Designing a minibinder against pyridoxine/pyridoxamine 5'-phosphate oxidase

The binder covers a patch of loops, helices and strands on pyridoxine/pyridoxamine 5'-phosphate oxidase from Micrococcales. On this surface, a tryptophan and several smaller nonpolar side chains lie among acidic residues.

Target sequence: MTLDPQDRAAIAAHVREEGRGIVATVTPDGEPEAALVGITALDDGTLIFNVVPWARKLANIEANGRAAVVVGTTARVSVQFEGAATITEGDEAEHFAAEFERLMPGSKSRYEGYEVVVVRPEWLRVYDVSHRPPLVVEAAW

The starting design is a helical minibinder of 84 residues: SISELVAALRGMNDEEKQRRIEELRRMIEELEKEKNPDEEVLRALKKVMRKMFPHAGLDPEQMEQLQDLYFKAAGLAKEARRRR

In silico complex, binder last:
């Protein structure tokens, strides 16, 4: 079955099943940087990951509020996301940290002291190689 | 501007870097003594430190000092929020 980019809950379930993704960010000078992260998603499509306070990706997000994410390398379906990235604070950070722990148990102790980042995708692309030729479908969110 | 801040941080000599870390230490130590430290001040200090990590050219010892201060400020902010 082809993953529908308009079905946010189905996209989120795919992210949760994969559990890891590549996060791409841009330095203040415009240079691309990428790193592997543990990542999950809420049913509304919000992506959540944790990062140490001294990580380069955190400083990049602080500077420009943007990120791209790629999830899915072991299945026939990968998803590319582009959108707004936010370093959460206070009650919002507690909320998303709790959601992350609920979806990925054990994370609370593992990520003690980390910053909680959310990405709210504005655009995504589903690449499905279970078809010939591969299916490529996009959506704006 | 962030560009101006980044340039200023990159231009510091070792003495200036150490002085800024000592200033942050003193501010955090004073907040630690308070019964209800101002969460917004702690959040602002964390934000300054986040910009220092990648841009100030800290040596390993300075980096460790700043990391310790960051965790202390974060802990104080979390404690202050629980008391509300």
């Amino acid at each position: 079955m082809t993953l529908d980019p308009q079905d946010r809950a189905a996209i989120a379930a795919h992210v949760r099943e994969e559990g890891r993704g590549i996060v791409a960010t841009v330095t203040p000078d415009g240079e691309p940087e990428a790193a592997l992260v543990g990542i999950t998603a809420l049913d509304d499509g919000t992506l959540i990951f944790n990062v140490v306070p001294w990580a380069r990706k955190l400083a990049n997000i602080e500077a420009n509020g943007r990120a791209a994410v790629v999830v899915g390398t072991t299945a026939r379906v990968s998803v590319q996301f582009e959108g707004a990235a936010t370093i959460t604070e206070g009650d919002e950070a507690e909320h998303f940290a709790a959601e992350f722990e609920r979806l990925m148990p054990g994370s609370k102790s593992r990520y003690e002291g980390y910053e909680v980042v959310v990405v709210r995708p504005e655009w995504l692309r589903v690449y499905d190689v279970s078809h010939r030729p591969p299916l490529v479908v996009e959506a704006a969110w | 501007s962030i560009s101006e801040l980044v340039a200023a941080l990159r231009g510091m000599n070792d003495e200036e870097k150490q002085r800024r870390i000592e200033e942050l230490r003193r501010m955090i130590e004073e907040l630690e003594k308070e019964k209800n430290p101002d969460e917004e001040v702690l959040r602002a200090l964390k934000k300054v430190m986040r910009k220092m990590f990648p841009h100030a050219g800290l040596d390993p010892e300075q980096m460790e000092q700043l990391q310790d201060l960051y965790f202390k400020a974060a802990g104080l902010a979390k404690e202050a929020r629980r008391r509300r």

Structures and outcomes here are computed rather than measured, with each effect reflecting how a predictive model rates the interface. Every round mutates the current lead, meaning the best design so far, and is judged against it. Mutations always refer to the binder.

Round 1. Binder R43, in helix 3, lies against target E89 and forms a salt bridge with it. What does R43A do?

Prediction: The variant is expected to be a stronger binder and becomes the current lead. A43 has no lasting contact with the target, but binder K46 now pairs with target E89. The arginine is probably dispensable because a neighbor one turn away can supply the charge.

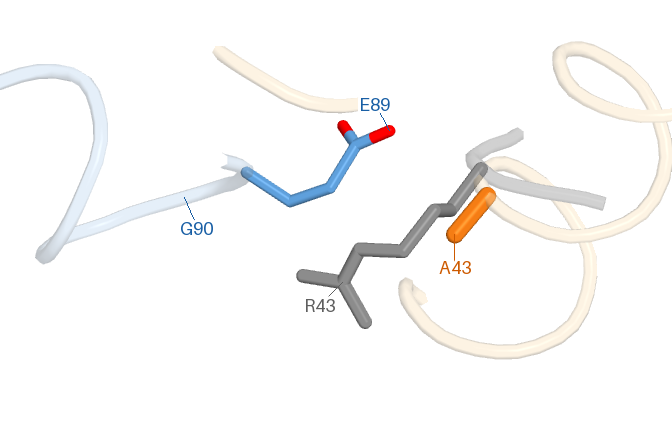
R43A beside target E89 and G90, with the old side chain in gray, the new one in orange and target residues in blue. Throughout, dashed lines are the polar contacts of just the one model drawn; a bond that most other predictions lack is treated as absent in the text.

Round 2. Binder Q67, in helix 4, rests on target W54. How does Q67M fare?

Prediction: A much weaker binder is expected, and Q67 stays. The variant cannot be placed reliably on the target. Methionine usually suits an aromatic neighbor, so the contacts leave this loss unexplained.

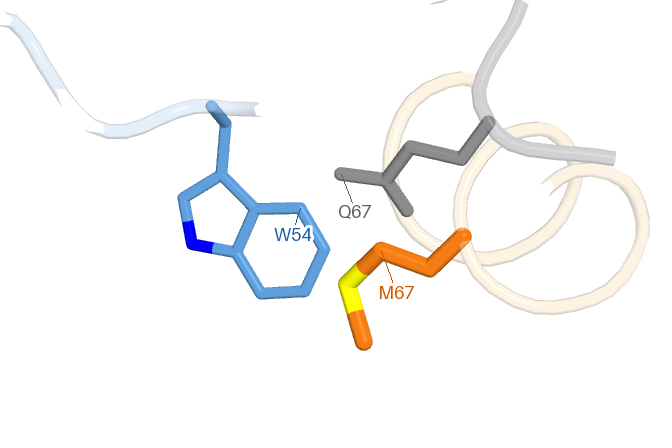
Q67M next to target W54.

Round 3. In binder helix 3, K46 pairs with target E89, K47 grazes target E62, and R50 lies on target L58 while bridging to both glutamates. What follows from K46E, K47R and R50F together?

Prediction: This combination is expected to be a much weaker binder and is dropped. No dependable binding arrangement emerges. Removing two positive charges and adding a negative one beside glutamates is a plausible cause, though the mutations cannot be judged separately.

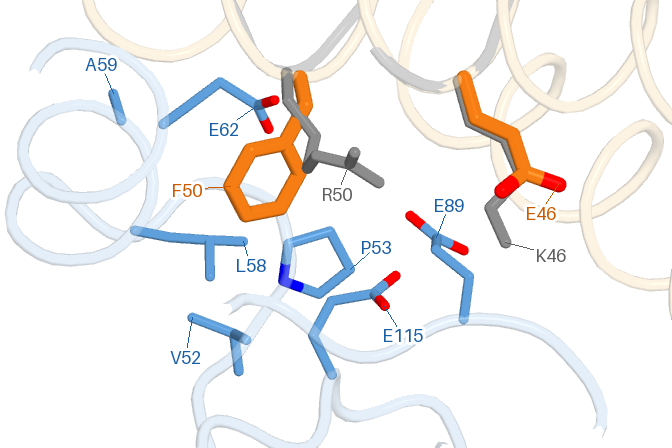
R50F and K46E laid onto the earlier design's pose, near target residues including L58, E62 and E89.

Round 4. Binder Y70, in helix 4, touches target P53 and E115 and hydrogen-bonds to the latter. What is the effect of Y70V?

Prediction: With valine, the design is expected to be a far weaker binder, so the tyrosine remains. The modelled complex becomes uncertain. Valine is short and has no hydroxyl, so it probably can neither cover the proline nor replace the hydrogen bond.

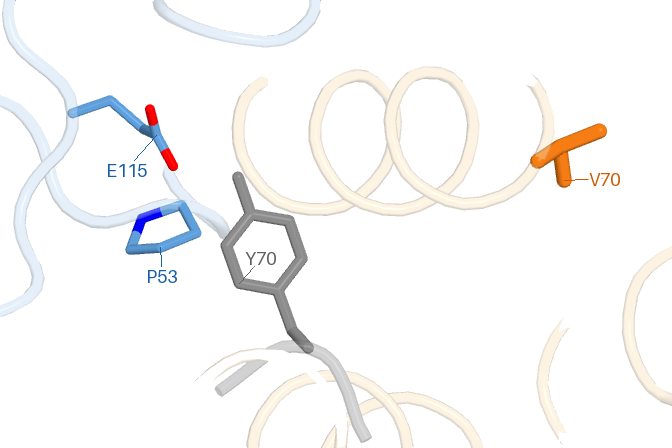
Y70V overlaid on the earlier design's pose, with target P53 and E115.

Round 5. Binder Q67 sits against target W54. What happens when Q67W puts a tryptophan there?

Prediction: The result is expected to be a much weaker binder, and the current lead stands. Its position on the target is unresolved. Two tryptophans can stack, but the large, rigid ring may lack a suitable orientation here.

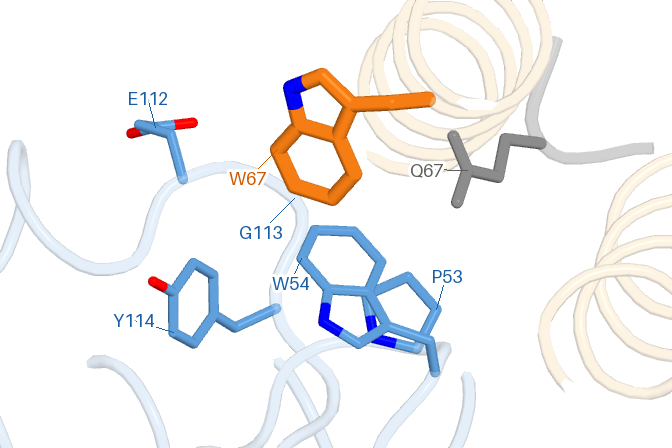
Q67W among target P53, W54, E112, G113 and Y114.

Round 6. Binder K47, in helix 3, only brushes target E62. How does K47M compare?

Prediction: It is expected to be a weaker binder and is not kept. M47 makes no stable target contact. Binder K51 gains a salt bridge to target E62 and binder K78 meets target E112, but binder R10, K46 and H55 lose their respective contacts with target D29, E89 and P28. The lysine's charge may help position the binder on this acidic surface.

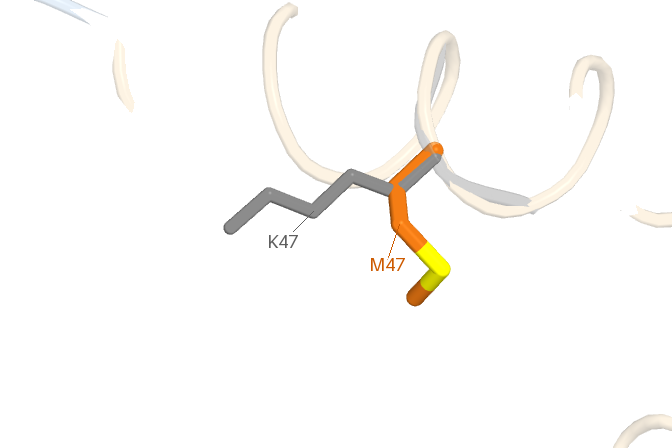
K47M with the old binder laid onto the new pose, and no target residue near enough to draw.

Round 7. Q67D replaces the binder glutamine on target W54 with a shorter, acidic side chain. What results?

Prediction: The aspartate variant is expected to be a far weaker binder and is set aside. It has no trustworthy placement. A carboxylate is costly to shield from water, which could count against it beside the tryptophan ring.

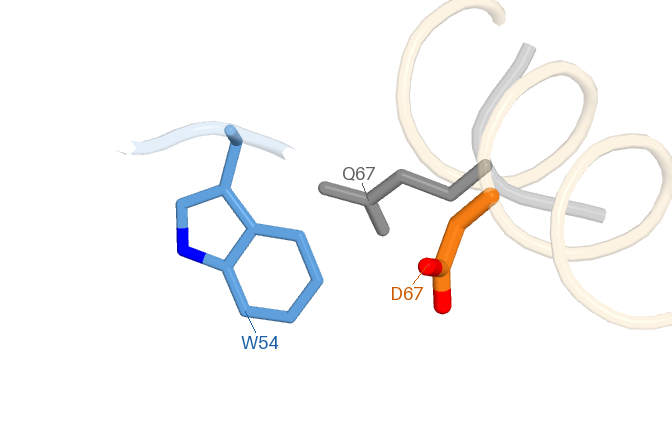
Q67D alongside target W54.

Round 8. Binder I2, in helix 1, contacts target A63. What does I2T change?

Prediction: A stronger binder is expected, and I2T joins R43A in the current lead. T2 still touches target A63. A smaller, more polar residue may suit the start of the helix, but the contacts show no clear cause.

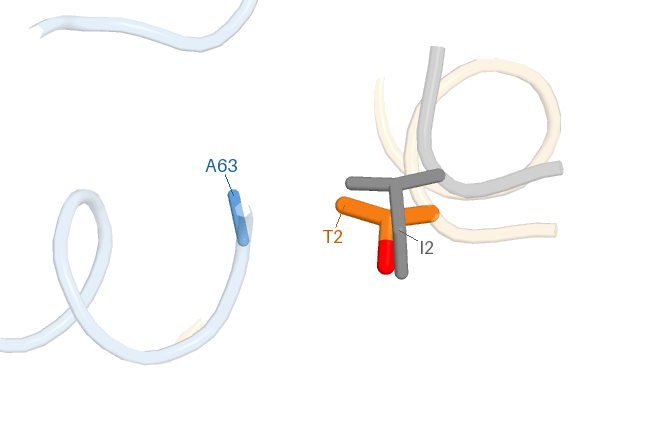
I2T beside target A63.

Round 9. Binder T2 touches target A63, binder R50 engages target L58, E62 and E89, and binder F71, in helix 4, covers target W54 and G113. How do T2G, R50S and F71L fare together?

Prediction: The triple mutant is expected to be a much weaker binder and is discarded. The binder shifts, G2 and S50 hold no steady contacts, and L71 retains only target W54. Binder R10, K46 and H55 also part from target D29, E89 and P28. Shrinking three contact residues probably removes too much support, though each one's share is unknown.

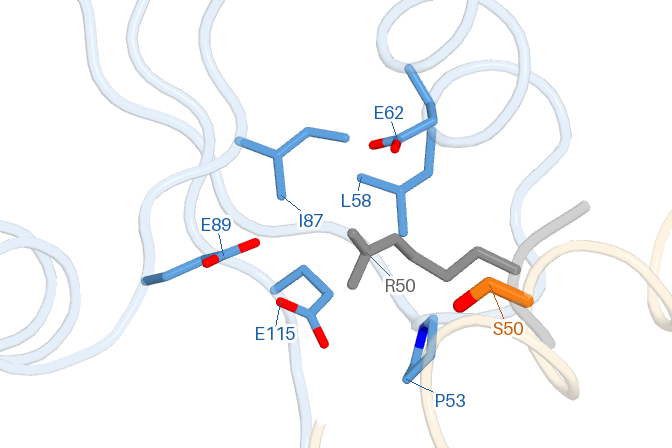
R50S with target P53, L58, E62, I87, E89 and E115.

Round 10. Binder R50 lies on target L58 and pairs with target E62 and E89. What does R50E do alone?

Prediction: Reversing the charge is expected to give a far weaker binder, so R50 stays. No convincing complex is predicted. The new glutamate likely repels the two that arginine attracts.

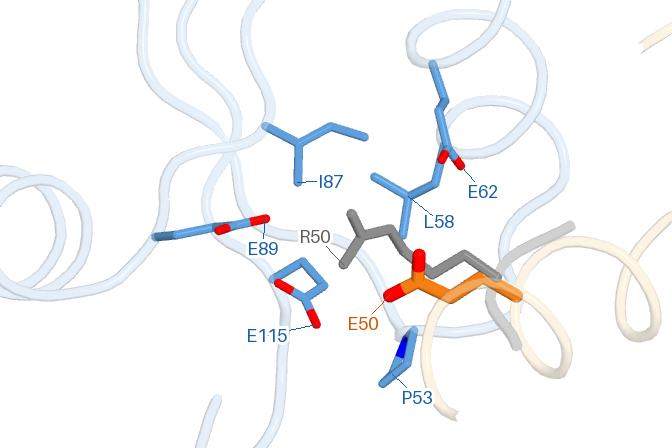
R50E near target residues including L58, E62 and E89.

Round 11. Q67A shortens the binder side chain resting on target W54 to a methyl group. What is the outcome?

Prediction: This design is expected to be a weaker binder and is not adopted, although it loses less than the earlier Q67 variants. A67 still reaches target W54, while binder R81 no longer lies against target D91. Alanine may fit easily yet offer the ring less surface.

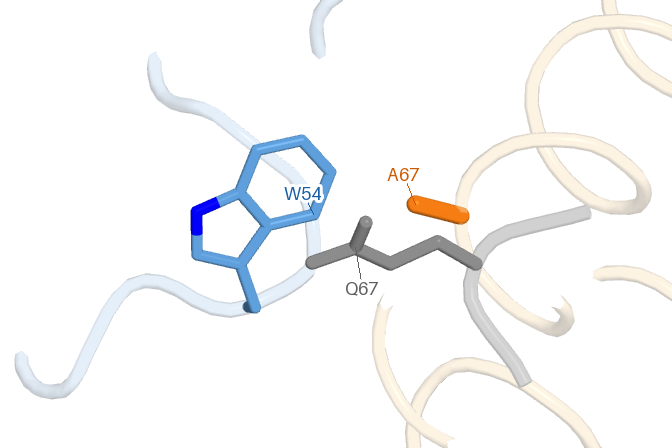
Q67A next to target W54.

Round 12. R50K keeps a positive charge at the binder position that meets target L58, E62 and E89. How does it compare?

Prediction: The lysine version is expected to be a much weaker binder, leaving the current lead unchanged. Its placement is unreliable. Charge alone seems insufficient, and arginine's longer reach and broad guanidinium group may serve two glutamates better.

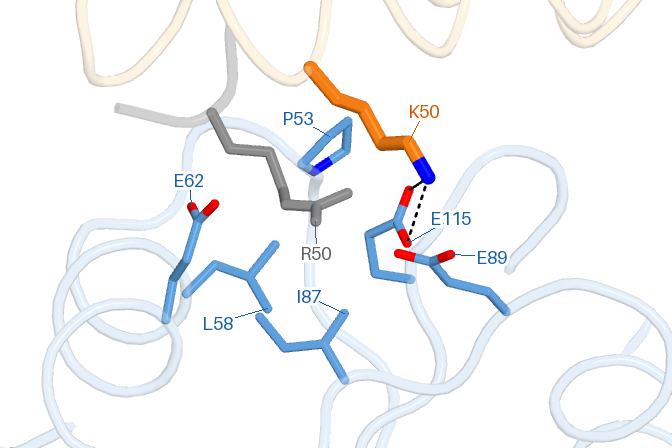
R50K amid target P53, L58, E62, I87, E89 and E115.

Round 13. Binder R84, in the loop that ends the chain, makes glancing contact with target D91. What comes of R84E?

Prediction: A far weaker binder is expected, and R84 is retained. E84 finds no steady partner. Repulsion from the acidic region around target D91 could explain why so light a contact matters, since charges act without touching.

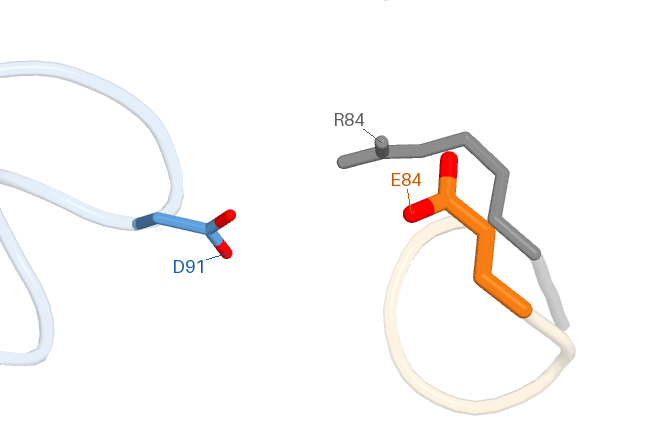
R84E near target D91.

Round 14. Binder F53, in helix 3, sits against target P53 and W54. What does F53W bring?

Prediction: The variant is expected to be a much weaker binder, so phenylalanine stays. Binder W53 touches the same two residues, and binder K47 settles against target E62. These contacts do not explain the loss, though the larger ring may fit less comfortably.

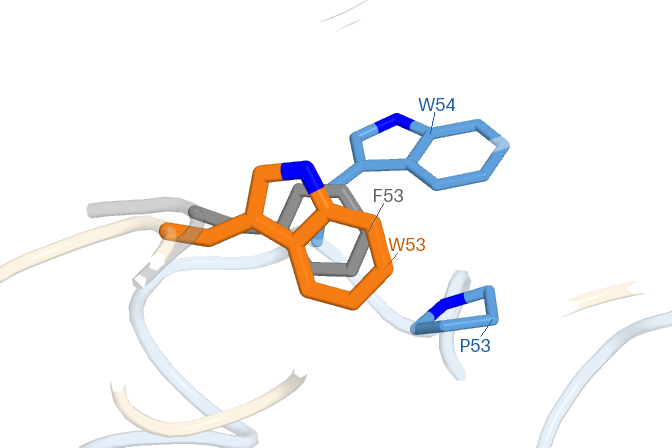
F53W with target P53 and W54.

Round 15. Binder R81, in helix 4, lies along target G90, D91 and E94, forming a salt bridge with the last. How does R81K fare?

Prediction: It is expected to be a far weaker binder and is dropped. K81 still touches target E94 but bridges to target D91 instead. Binder K47 and R50 gain salt bridges to target E89 and E115 respectively, while binder T2, R10 and K46 lose their links to target A63, D29 and E89. The change of partner may unsettle the wider interface.

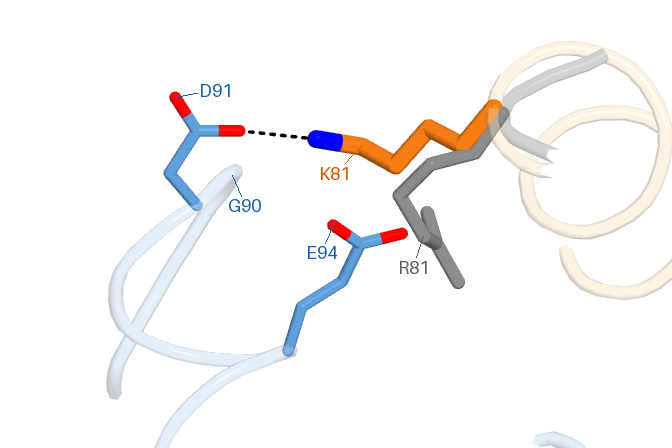
R81K near target G90, D91 and E94, with the old binder laid onto the new pose.

Round 16. Binder K51, in helix 3, scarcely reaches target E62. What happens with K51L?

Prediction: With leucine, the design is expected to be a stronger binder, and it becomes the current lead. L51 nestles against target A59 and E62, binder K47 closes on target E62, and binder R50 adds contact with target I87. Nonpolar packing appears to be worth more here than a loosely engaged charge.

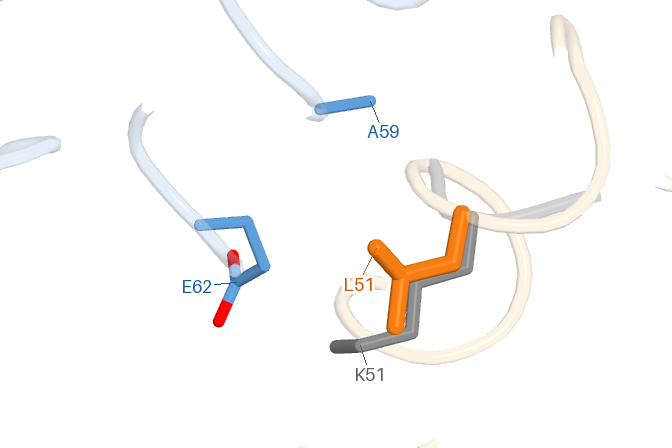
K51L beside target A59 and E62.

Round 17. Binder V6 in helix 1 touches target P28, binder P54 in helix 3 touches target A59, and binder Q67 rests on target W54. What do V6I, P54V and Q67M do together?

Prediction: The combination is expected to be a stronger binder, and all three mutations enter the current lead. I6 and M67 keep the same partners, while binder V54 reaches target R56 as well as A59. Fuller nonpolar packing may help, but no single mutation can be credited. Q67M alone is strongly unfavorable in round 2, so its effect may depend on the surrounding sequence.

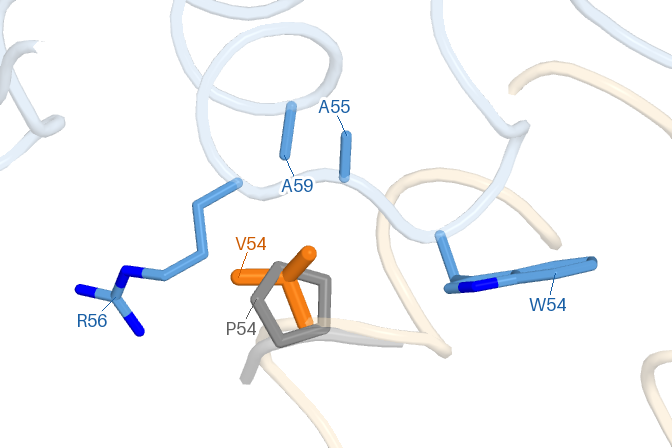
P54V with target W54, A55, R56 and A59.

Round 18. Binder R50 now lies on target L58 and I87 and still pairs with target E62 and E89. What does R50K do in this setting?

Prediction: A weaker binder is expected, by a smaller margin than in round 12, and arginine stays. K50 keeps both salt bridges and touches target P53, L58 and E115, but not I87. Binder L51 loses its packing against target E62, as does binder Y70 against target E115. This again suggests that arginine's shape matters along with its charge.

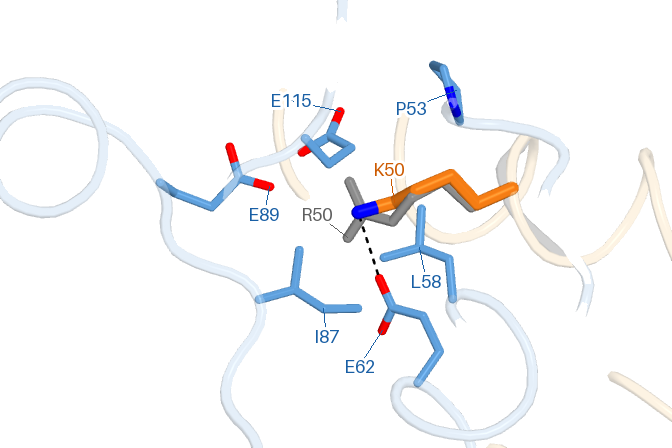
R50K among target residues including L58, E62, I87 and E89.

Round 19. Binder F53 contacts target P53 and W54, binder M67 shares that tryptophan, and binder R81 lies on target G90 and D91 while bridging to target E94. What follows from F53Y, M67F and R81N?

Prediction: This variant is expected to be a much weaker binder and is not kept. Y53 and F67 retain their partners, while N81 touches target G90 and hydrogen-bonds to the backbone of target D91. Binder K78 gains a salt bridge to target E112, and binder Y70 loses packing against target E115. The missing bridge to target E94 is a plausible cause, as in round 15, but either aromatic mutation could contribute.

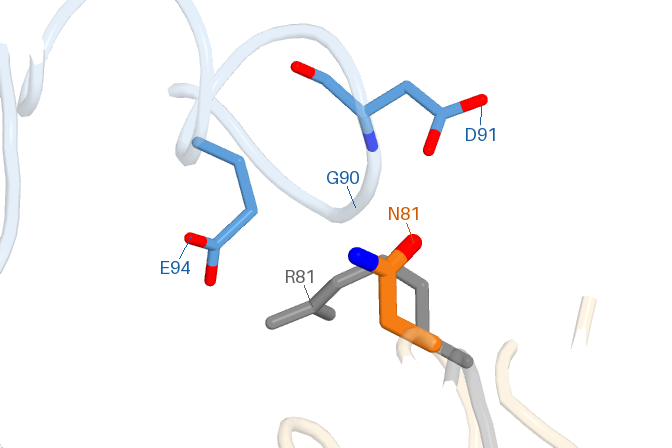
R81N beside target G90, D91 and E94.

The best design overall comes from round 17 and carries I2T, V6I, R43A, K51L, P54V and Q67M. It is expected to be a much stronger binder than the starting design, and its interface is predicted with confidence.

Final sequence: STSELIAALRGMNDEEKQRRIEELRRMIEELEKEKNPDEEVLAALKKVMRLMFVHAGLDPEQMEQLMDLYFKAAGLAKEARRRR

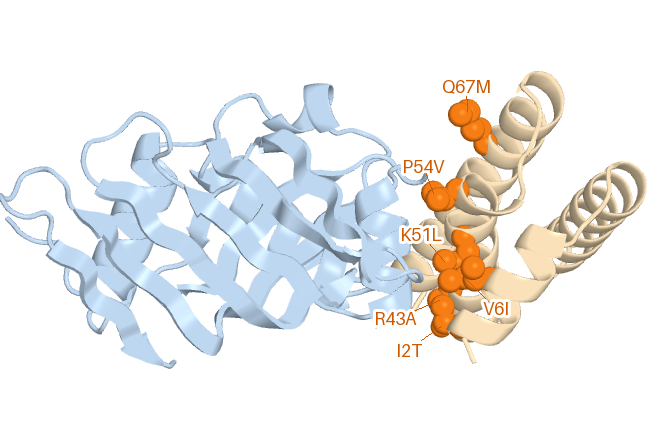
The whole final complex, with the target in pale blue, the binder in pale orange and side chains that differ from the start as orange spheres.

Against this target, the predictions favor positive charges facing the acidic residues. Binder position 50 wants arginine to span target E62 and E89, and position 81 wants arginine to reach target E94, with lysine falling short at both. Binder R10, K46, K47 and R84 add support at target D29, E89, E62 and D91 respectively.

Around target P53 and W54, the favored binder has the aromatic residues F53, Y70 and F71, with the tyrosine also hydrogen-bonding to target E115. Binder position 67 does well with glutamine, or with methionine when I6 and V54 accompany it. Medium-sized nonpolar residues at binder positions 51 and 54 cover target A59, binder I6 and H55 meet target P28, and the smaller T2 and A43 are preferred to the binder's original residues.

The predictions argue against acidic residues at binder positions 50, 67 and 84, removing the charge at 47, tryptophan at 53 or 67, and a short side chain in place of the tyrosine at 70.